# Interface edits in a minibinder against a Nocardia carrier domain protein

The target was a carrier domain-containing protein from Nocardia, and the sequence used may represent a single domain of it.

Target sequence: MTSQSLRTDELWKSVVEVISREFDVPADALEPETLLLHIEGADSIKQLRAVTQLEHMFGVTLMTAAVPPAQSLSDLVTQIGGLREANGGQ

Starting binder, 94 residues: SMPEKIKLAAKMLSMSDDKAQEFLKENFDALVSTVLDFTEVELGEIPEEKKEQIKAVLGMMFAADPKKLTLDIMRYFRRFFKDNGLEGLIDDNN

Structure prediction before any mutation:
């Protein structure tokens, strides 16, 4: 197990916790390929709140003037990881 | 003020969907500010630049599908009221 794999697993767990709590779905129902727009009960406010929580948690900016595209959970984790490196986050 | 925003949300929740949609159209800035203030209560301070981005996104969503955004906001207000013990305020005005 590499240190990059461990950091990705920790990021995954944190993202899943936020999505599970905000969308009110069991964490074990969320898979890397799960699309945010396909989660049961998905709506605009849940998505915005989830993004806001992740931004606070990781110190990144996920939403700009452009509307973020629908993404899988693995893509979201990768985006956060990349943004943390770009912002000097460790 | 937070008491005024709670009253505004409760008023929206007491309306039929069609009336709530017109209410959102006529009071868009106030209701979106209410969504943001409620979100700050639950999740912590939102930077002002991010608030402006969220308002712009919500404006585009309203323009694209006014009915959907109205229902999404009502669902959020209803959940906020339930989570904070405010459900008793919903039926007072209508």
């Amino acid at each position: 197990m590499t240190s990059q794999s461990l950091r990705t697993d920790e990021l995954w767990k944190s993202v899943v916790e936020v999505i599970s709590r905000e969308f009110d779905v069991p964490a074990d129902a969320l898979e890397p390929e799960t699309l945010l727009l396909h989660i049961e009960g998905a709506d605009s406010i849940k998505q915005l709140r989830a993004v806001t929580q992740l931004e606070h948690m990781f110190g990144v900016t996920l939403m700009t003037a452009a509307v973020p595209p629908a993404q899988s959970l693995s893509d979201l984790v990768t985006q956060i990881g990349g943004l943390r490196e770009a912002n000097g986050g460790q | 003020s937070m008491p005024e925003k709670i009253k505004l949300a409760a008023k929206m929740l007491s309306m039929s969907d069609d009336k709530a949609q017109e209410f959102l159209k006529e009071n868009f800035d106030a209701l979106v500010s209410t969504v943001l203030d409620f979100t700050e209560v639950e999740l912590g301070e939102i930077p002002e630049e991010k608030k402006e981005q969220i308002k712009a996104v919500l404006g585009m969503m309203f323009a694209a599908d006014p009915k959907k955004l109205t229902l999404d906001i009502m669902r959020y207000f209803r959940r906020f009221f339930k989570d904070n013990g405010l459900e008793g305020l919903i039926d007072d005005n209508n």

The site centred on a helical stretch of the target bearing S44, I45, L48, R49, T52 and E55, flanked by loops holding D43 on one side and T61 to A65 on the other. The binder faced it with helices 2, 3 and 4. All structures and binding outcomes here were computational predictions, and none was measured experimentally.

Each variant was built on the running best and compared with it. Residues belong to the binder unless assigned to the target.

## The middle of helix 3

The first variant was E26D/I54Y. E26 in helix 2 had no stable contact, and I54 in helix 3 only grazed target L48 and T52. The variant's predicted grip was far tighter, and it became the running best. Y54 packed against target L48, T52, E55 and M63 and hydrogen-bonded to E55, while D26 stayed out of contact. The tyrosine probably drove the gain, its ring filling space and its hydroxyl reaching the carboxylate, although it was not tested alone.

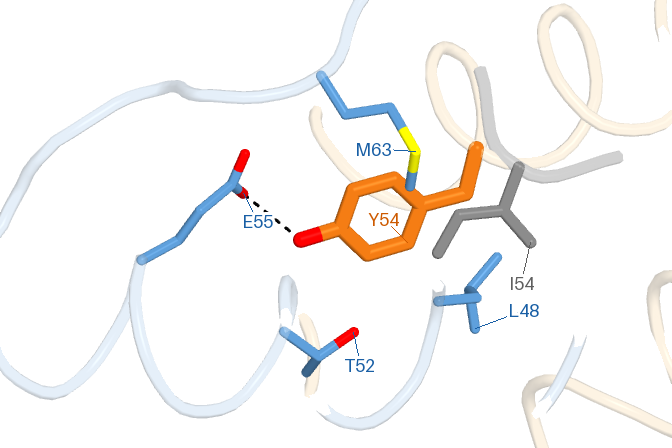
I54Y beside target L48, T52, E55 and M63, with the old side chain gray, the new one orange and target residues blue. In every panel, a dashed line is a polar contact in that particular model; the discussion ignores those that don't recur across predictions.

Y54R/L58K replaced that tyrosine and a leucine resting on target L48. Once these edits were in the sequence, predicted affinity was far lower, and they were discarded. No reliable pose emerged. Two charges beside an exposed leucine may have been too costly to bury, but their effects could not be separated.

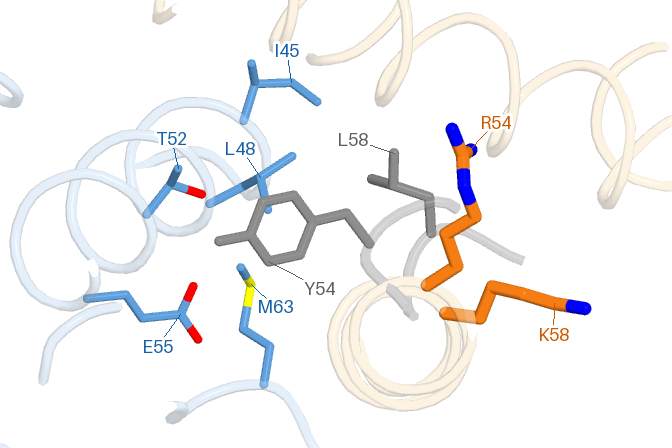
Y54R/L58K near target I45, L48, T52, E55 and M63.

## Around target D43 and E55

In T39Y/D72I/R75N, the original T39 in helix 2 lightly touched target R49. In helix 4, D72 lay against the like-charged target D43 and hydrogen-bonded to the side chain and backbone of target S44, while R75 formed a salt bridge with target D43. The binder was predicted to attach far less firmly, and the variant was dropped. It could not be placed with confidence. Isoleucine cannot make the aspartate's hydrogen bonds, nor asparagine a salt bridge, and the bulk of Y39 may also have contributed.

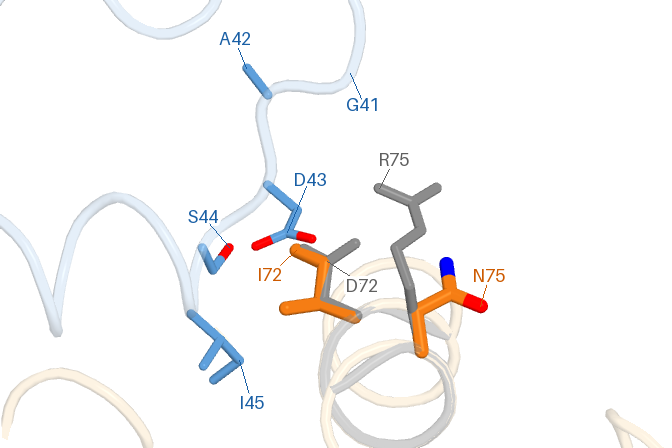
D72I/R75N laid onto the earlier design's pose, with target D43, S44 and I45.

K50I/L58I altered the leucine on target L48 and a helix 3 lysine that paired with target E55 and bonded to the target V60 backbone. The modelled complex appeared far less stable, so neither edit was kept. I58 retained its packing, but I50 only brushed target E55, suggesting that the lost polar contacts mattered most.

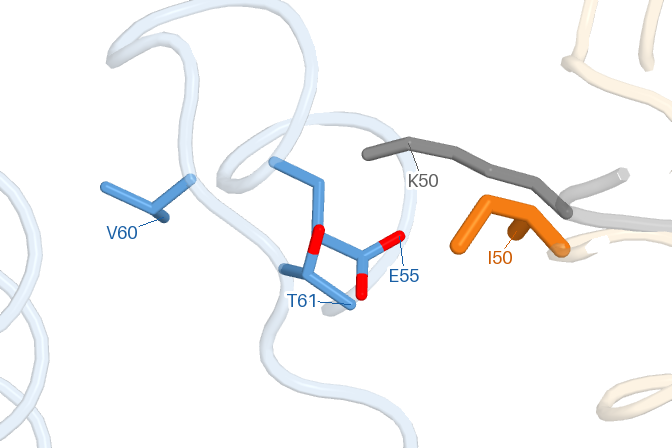
K50I with target E55, V60 and T61.

K50R/A56E changed the same lysine, together with an alanine at the fringe of target A65. This variant was expected to bind more tightly, and it became the running best. R50 kept the salt bridge and bonded to the target M63 backbone instead, and Y54 gained a hydrogen bond to target T52. E56 remained peripheral. Arginine's broad guanidinium group may have bridged the acid and the loop well, although the edits were not separated.

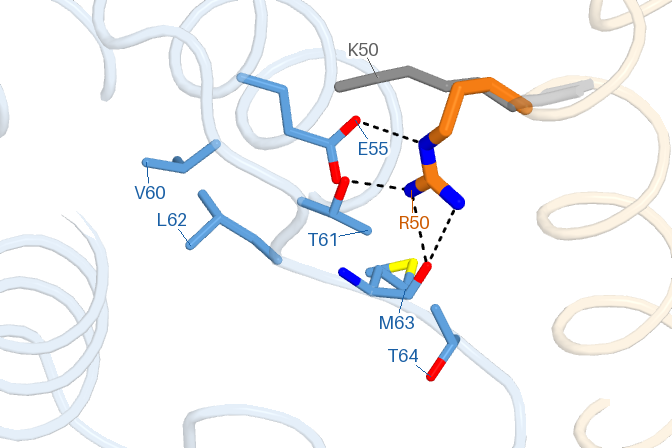
K50R with target E55 and the loop from V60 to T64.

V35I/R50K restored the lysine and enlarged a helix 2 valine packed on target I45. Predicted affinity worsened greatly, and the pair was rejected. K50 still paired with target E55 and bonded to target V60 and T61. I35 only skimmed target I45 and L48, and L36 lost its packing on target L48. A poorer fit of helix 2 was a plausible cause, perhaps compounded by the loss of arginine.

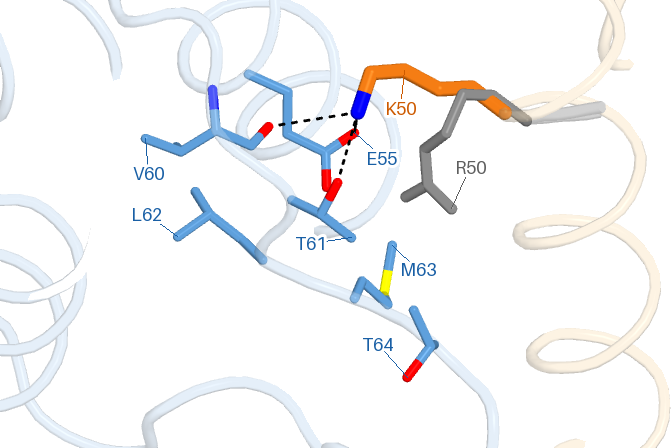
R50K with target E55, V60, T61 and M63.

## Helix 4 and the target loops

E42H/D72E/Y76F edited the helix 2 glutamate paired with target R49, the aspartate bonded to target S44, and a helix 4 tyrosine that packed on target I45 and R49 and hydrogen-bonded to the latter. The predicted grip was looser, and the edits were not retained. E72 preserved its hydrogen bonds and F76 its packing, but H42 made no lasting contact. Target R49 thus lost both polar partners, and K68 its bond to target S44, which probably explained the decline.

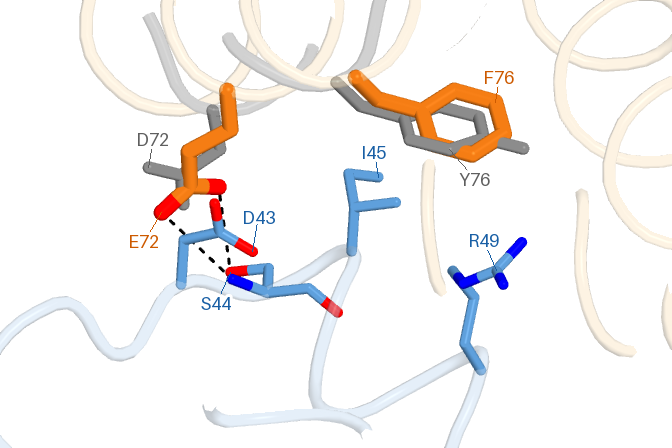
D72E/Y76F with target D43, S44, I45 and R49.

V57M/M61T/R79E changed two helix 3 residues, V57 on target M63 and T64 and M61 on target S44, plus a helix 4 arginine then without stable contact. With these edits, computed affinity was lower, and the running best stood. M57 packed only on target M63, T61 scarcely reached target S44, and E79 made no steady contact. K68 and D72 each lost a hydrogen bond to target S44, so loosening around that serine was a likely factor.

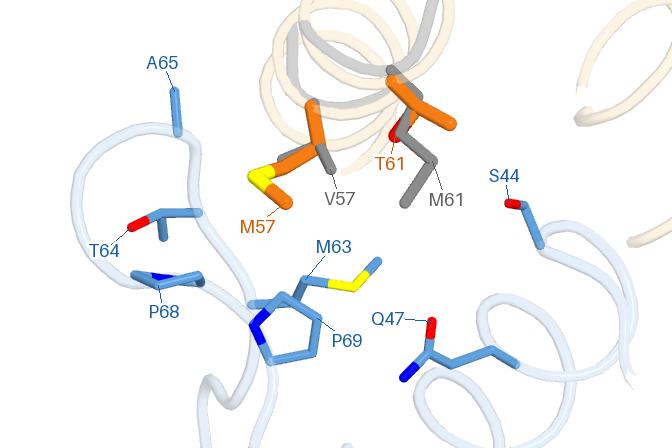
V57M/M61T with target S44, Q47, M63, T64 and A65.

Q53T/R75E replaced a helix 3 glutamine that grazed target T64 and the arginine paired with target D43. The binder was predicted to attach less firmly, and the variant was set aside. T53 packed on target T64, but V57 no longer did, and E75 lost contact. Trading a salt bridge for another acid near target D43 probably contributed.

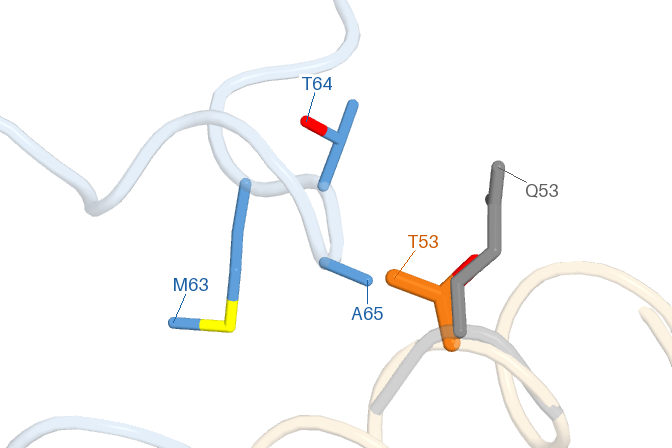
Q53T with target M63, T64 and A65.

## Along helices 2 and 3

R50A/Y54V shortened both residues bonded to target E55, which also touched the target M63 backbone and target L48, respectively. The modelled complex appeared far less stable, and the edits were discarded. A50 lost contact, and V54 only brushed target T52 and M63. Small nonpolar side chains apparently could neither fill this space nor satisfy the glutamate.

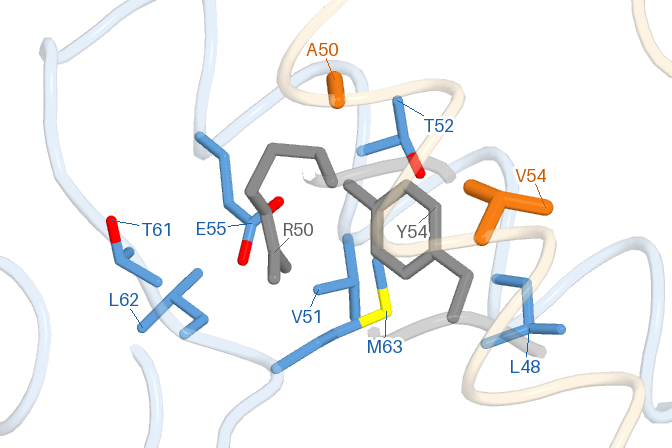
R50A/Y54V with target L48, T52, E55 and M63.

M60Q/R79K changed a helix 3 methionine lying on target A65 and the unengaged R79. The variant was expected to bind about as tightly as the running best and was not adopted. Q60 kept the packing and added a hydrogen bond to the target A65 backbone, while K79 remained free. An exposed hydrogen bond may have offered little over one to water.

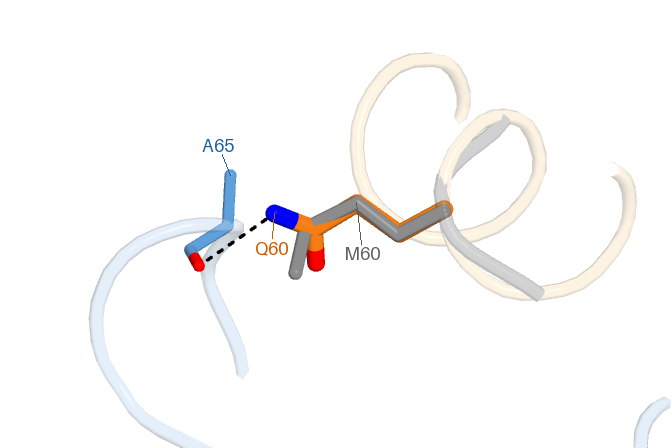
M60Q beside target A65.

T39I/E48K/M61Q edited the threonine grazing target R49, a helix 3 glutamate without stable contact, and the methionine on target S44. Predicted affinity improved, and all three edits entered the running best. I39 packed on target L48 and R49, Q61 hydrogen-bonded to target S44, and K48 stayed out of contact. Better matching of nonpolar and polar partners may have outweighed the loss of L36 and L58 packing on target L48, though no single edit could be credited.

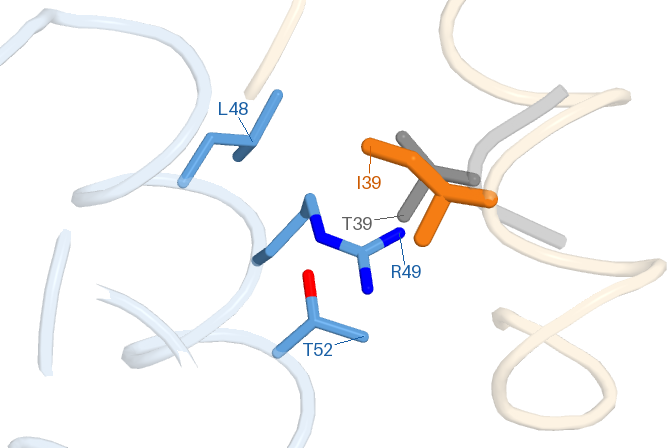
T39I with target L48, R49 and T52.

## The target face from S44 to E55

L43W/D72Y placed aromatic rings at a helix 2 leucine packed on target R49 and Q53 and at the aspartate bonded to target S44. The predicted grip was looser, and the variant was dropped. W43 lay on target R21 and Q53, and Y72 only packed on target D43. Both Y72 and K68 lacked hydrogen bonds to target S44, a loss that probably outweighed the relief of charge repulsion.

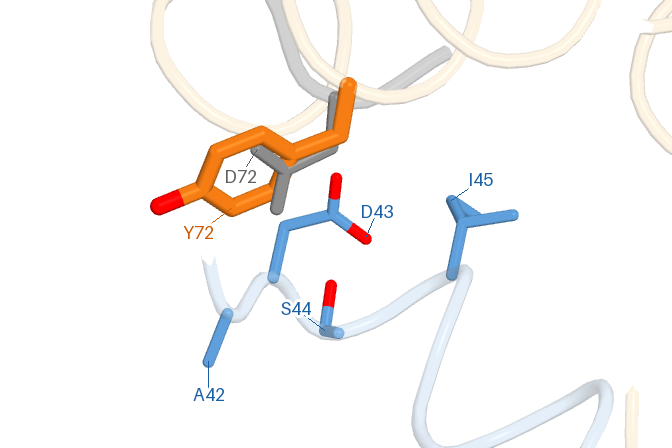
D72Y with target A42, D43, S44 and I45.

L36F/K68P changed a helix 2 leucine in marginal contact with target L48 and the helix 4 lysine bonded to target S44. With both in the sequence, predicted affinity was essentially unchanged, and the running best remained. F36 packed on target L48, while P68 made no stable contact and V35 left target I45. These changes may have cancelled, or each may have mattered little.

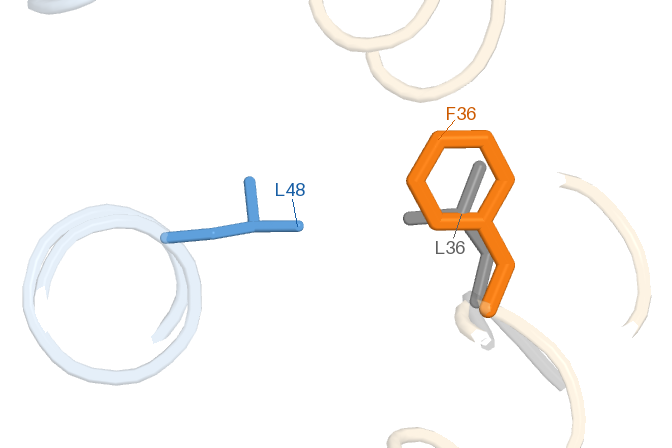
L36F beside target L48.

E42R/R50Y/R79P altered the salt-bridge partners of target R49 and E55, along with R79, which now lay near the like-charged target R49. The binder was predicted to attach far less firmly, and the edits were rejected. No dependable pose was found. Losing both salt bridges, facing target R49 with another arginine and putting proline in helix 4 could each have contributed.

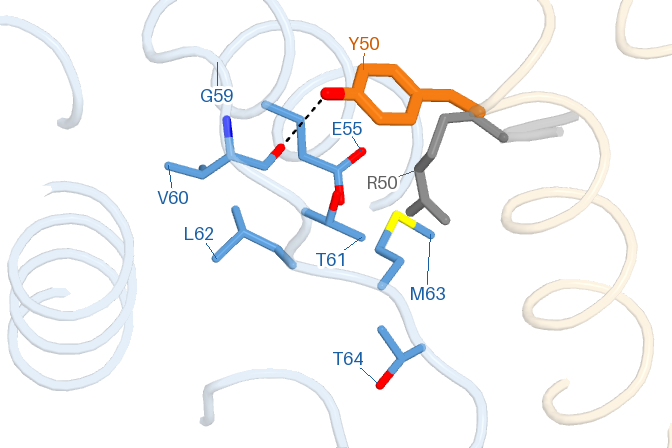
R50Y with target E55, V60, T61 and M63.

L36W/Q53T/I73M replaced light contacts with target L48 and T64 and a helix 4 isoleucine packed on target I45. The modelled complex appeared less stable, and the variant was not kept. W36 and T53 packed on their partners, but I39 left target L48, and V57 again left target T64. M73 only grazed target I45, which V35 also released. The new contacts seemed to come at the expense of established ones.

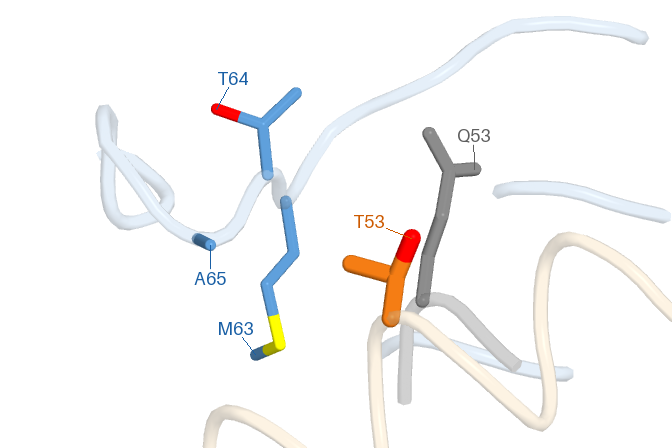
Q53T with target M63, T64 and A65.

L36F/V57K paired the phenylalanine edit beside target L48 with replacement of the valine on target M63 and T64. The variant was expected to bind far more weakly and was discarded. The pose shifted, K57 hydrogen-bonded to target Q47, and Y54 lost its hold on target E55. Because F36 had been tolerated earlier, the long, charged lysine in a nonpolar contact was the likelier cause.

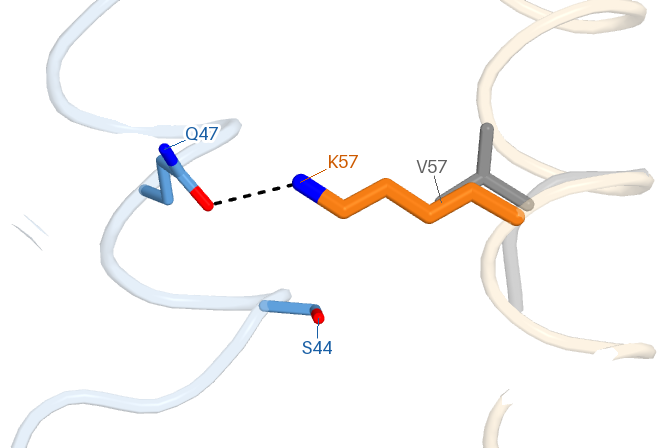
V57K with target S44 and Q47, the old binder laid onto the new pose.

L43M/Y76M changed the leucine on target R49 and Q53 and the tyrosine spanning target I45 and R49. Predicted affinity worsened, and neither edit was retained. M43 kept the leucine's contacts, whereas M76 touched only target I45. Losing the ring and hydroxyl against target R49 was the probable reason, consistent with the variant containing Y76F.

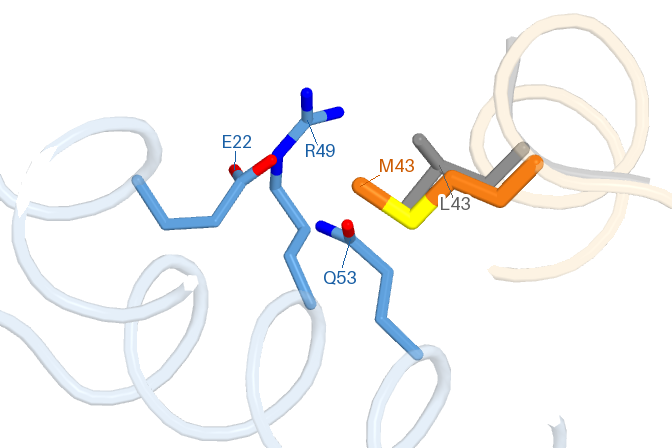
L43M with target E22, R49 and Q53.

R50K/Y54K replaced the arginine bridging target E55 and the target M63 backbone, and the tyrosine covering target L48, E55 and M63. The predicted grip was about the same, and the running best stood. K54 packed on target L48 and M63, took over the salt bridge to target E55 and bonded to the target L62 backbone. K50 contacted target V60 and T61. Lysine's long chain and amine apparently substituted for the ring and hydroxyl, so positive charge at position 54 was not in itself unfavourable.

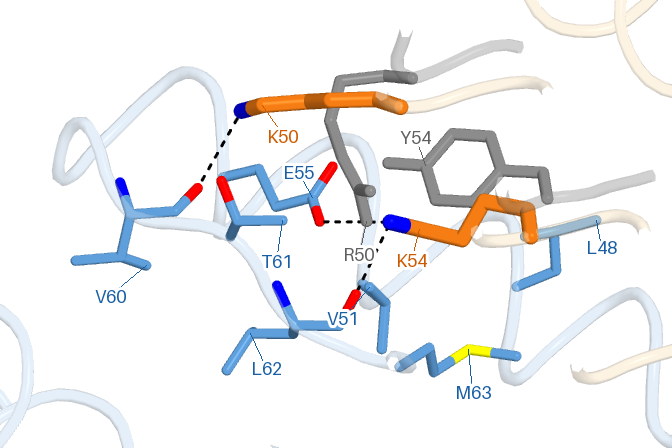
R50K/Y54K with target L48, E55, V60, T61, L62 and M63.

## The whole interface

The best design overall carried E26D/T39I/E48K/K50R/I54Y/A56E/M61Q. It had a confidently modelled interface and was predicted to bind far better than the start.

Final binder: SMPEKIKLAAKMLSMSDDKAQEFLKDNFDALVSTVLDFIEVELGEIPKERKEQYKEVLGMQFAADPKKLTLDIMRYFRRFFKDNGLEGLIDDNN

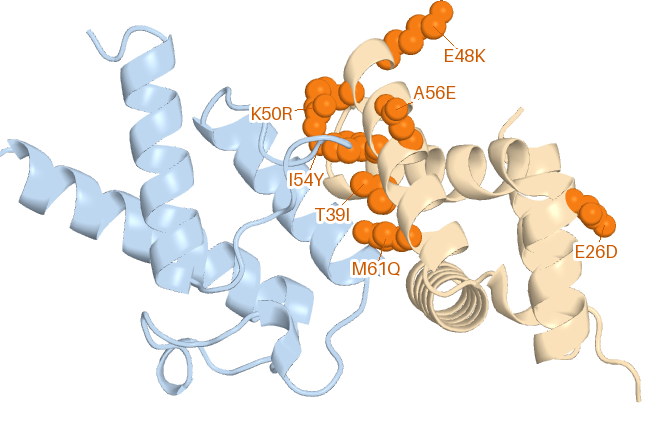
The final complex, with the target pale blue, the binder pale orange and side chains that differ from the start as orange spheres.

The predictions favoured long side chains at positions 50 and 54 that together gave target E55 a cationic partner, bonded to the adjacent loop backbone and covered target L48 and M63. Arginine with tyrosine did this, and two lysines did comparably. Aliphatic V35, I39, L43, I46, V57 and I73 supplied the surrounding packing. Target R49 appeared best served by acidic E42 and the ring and hydroxyl of Y76, target D43 by basic R75, and target S44 by the hydrogen bonds of Q61 and D72.

Because edits came in groups, these preferences remain inferences. The predictions argued against stripping polar partners from target E55, R49 or S44, placing small nonpolar residues at 50 and 54, putting lysine at 57 or 58, and adding bulk that displaced existing packing.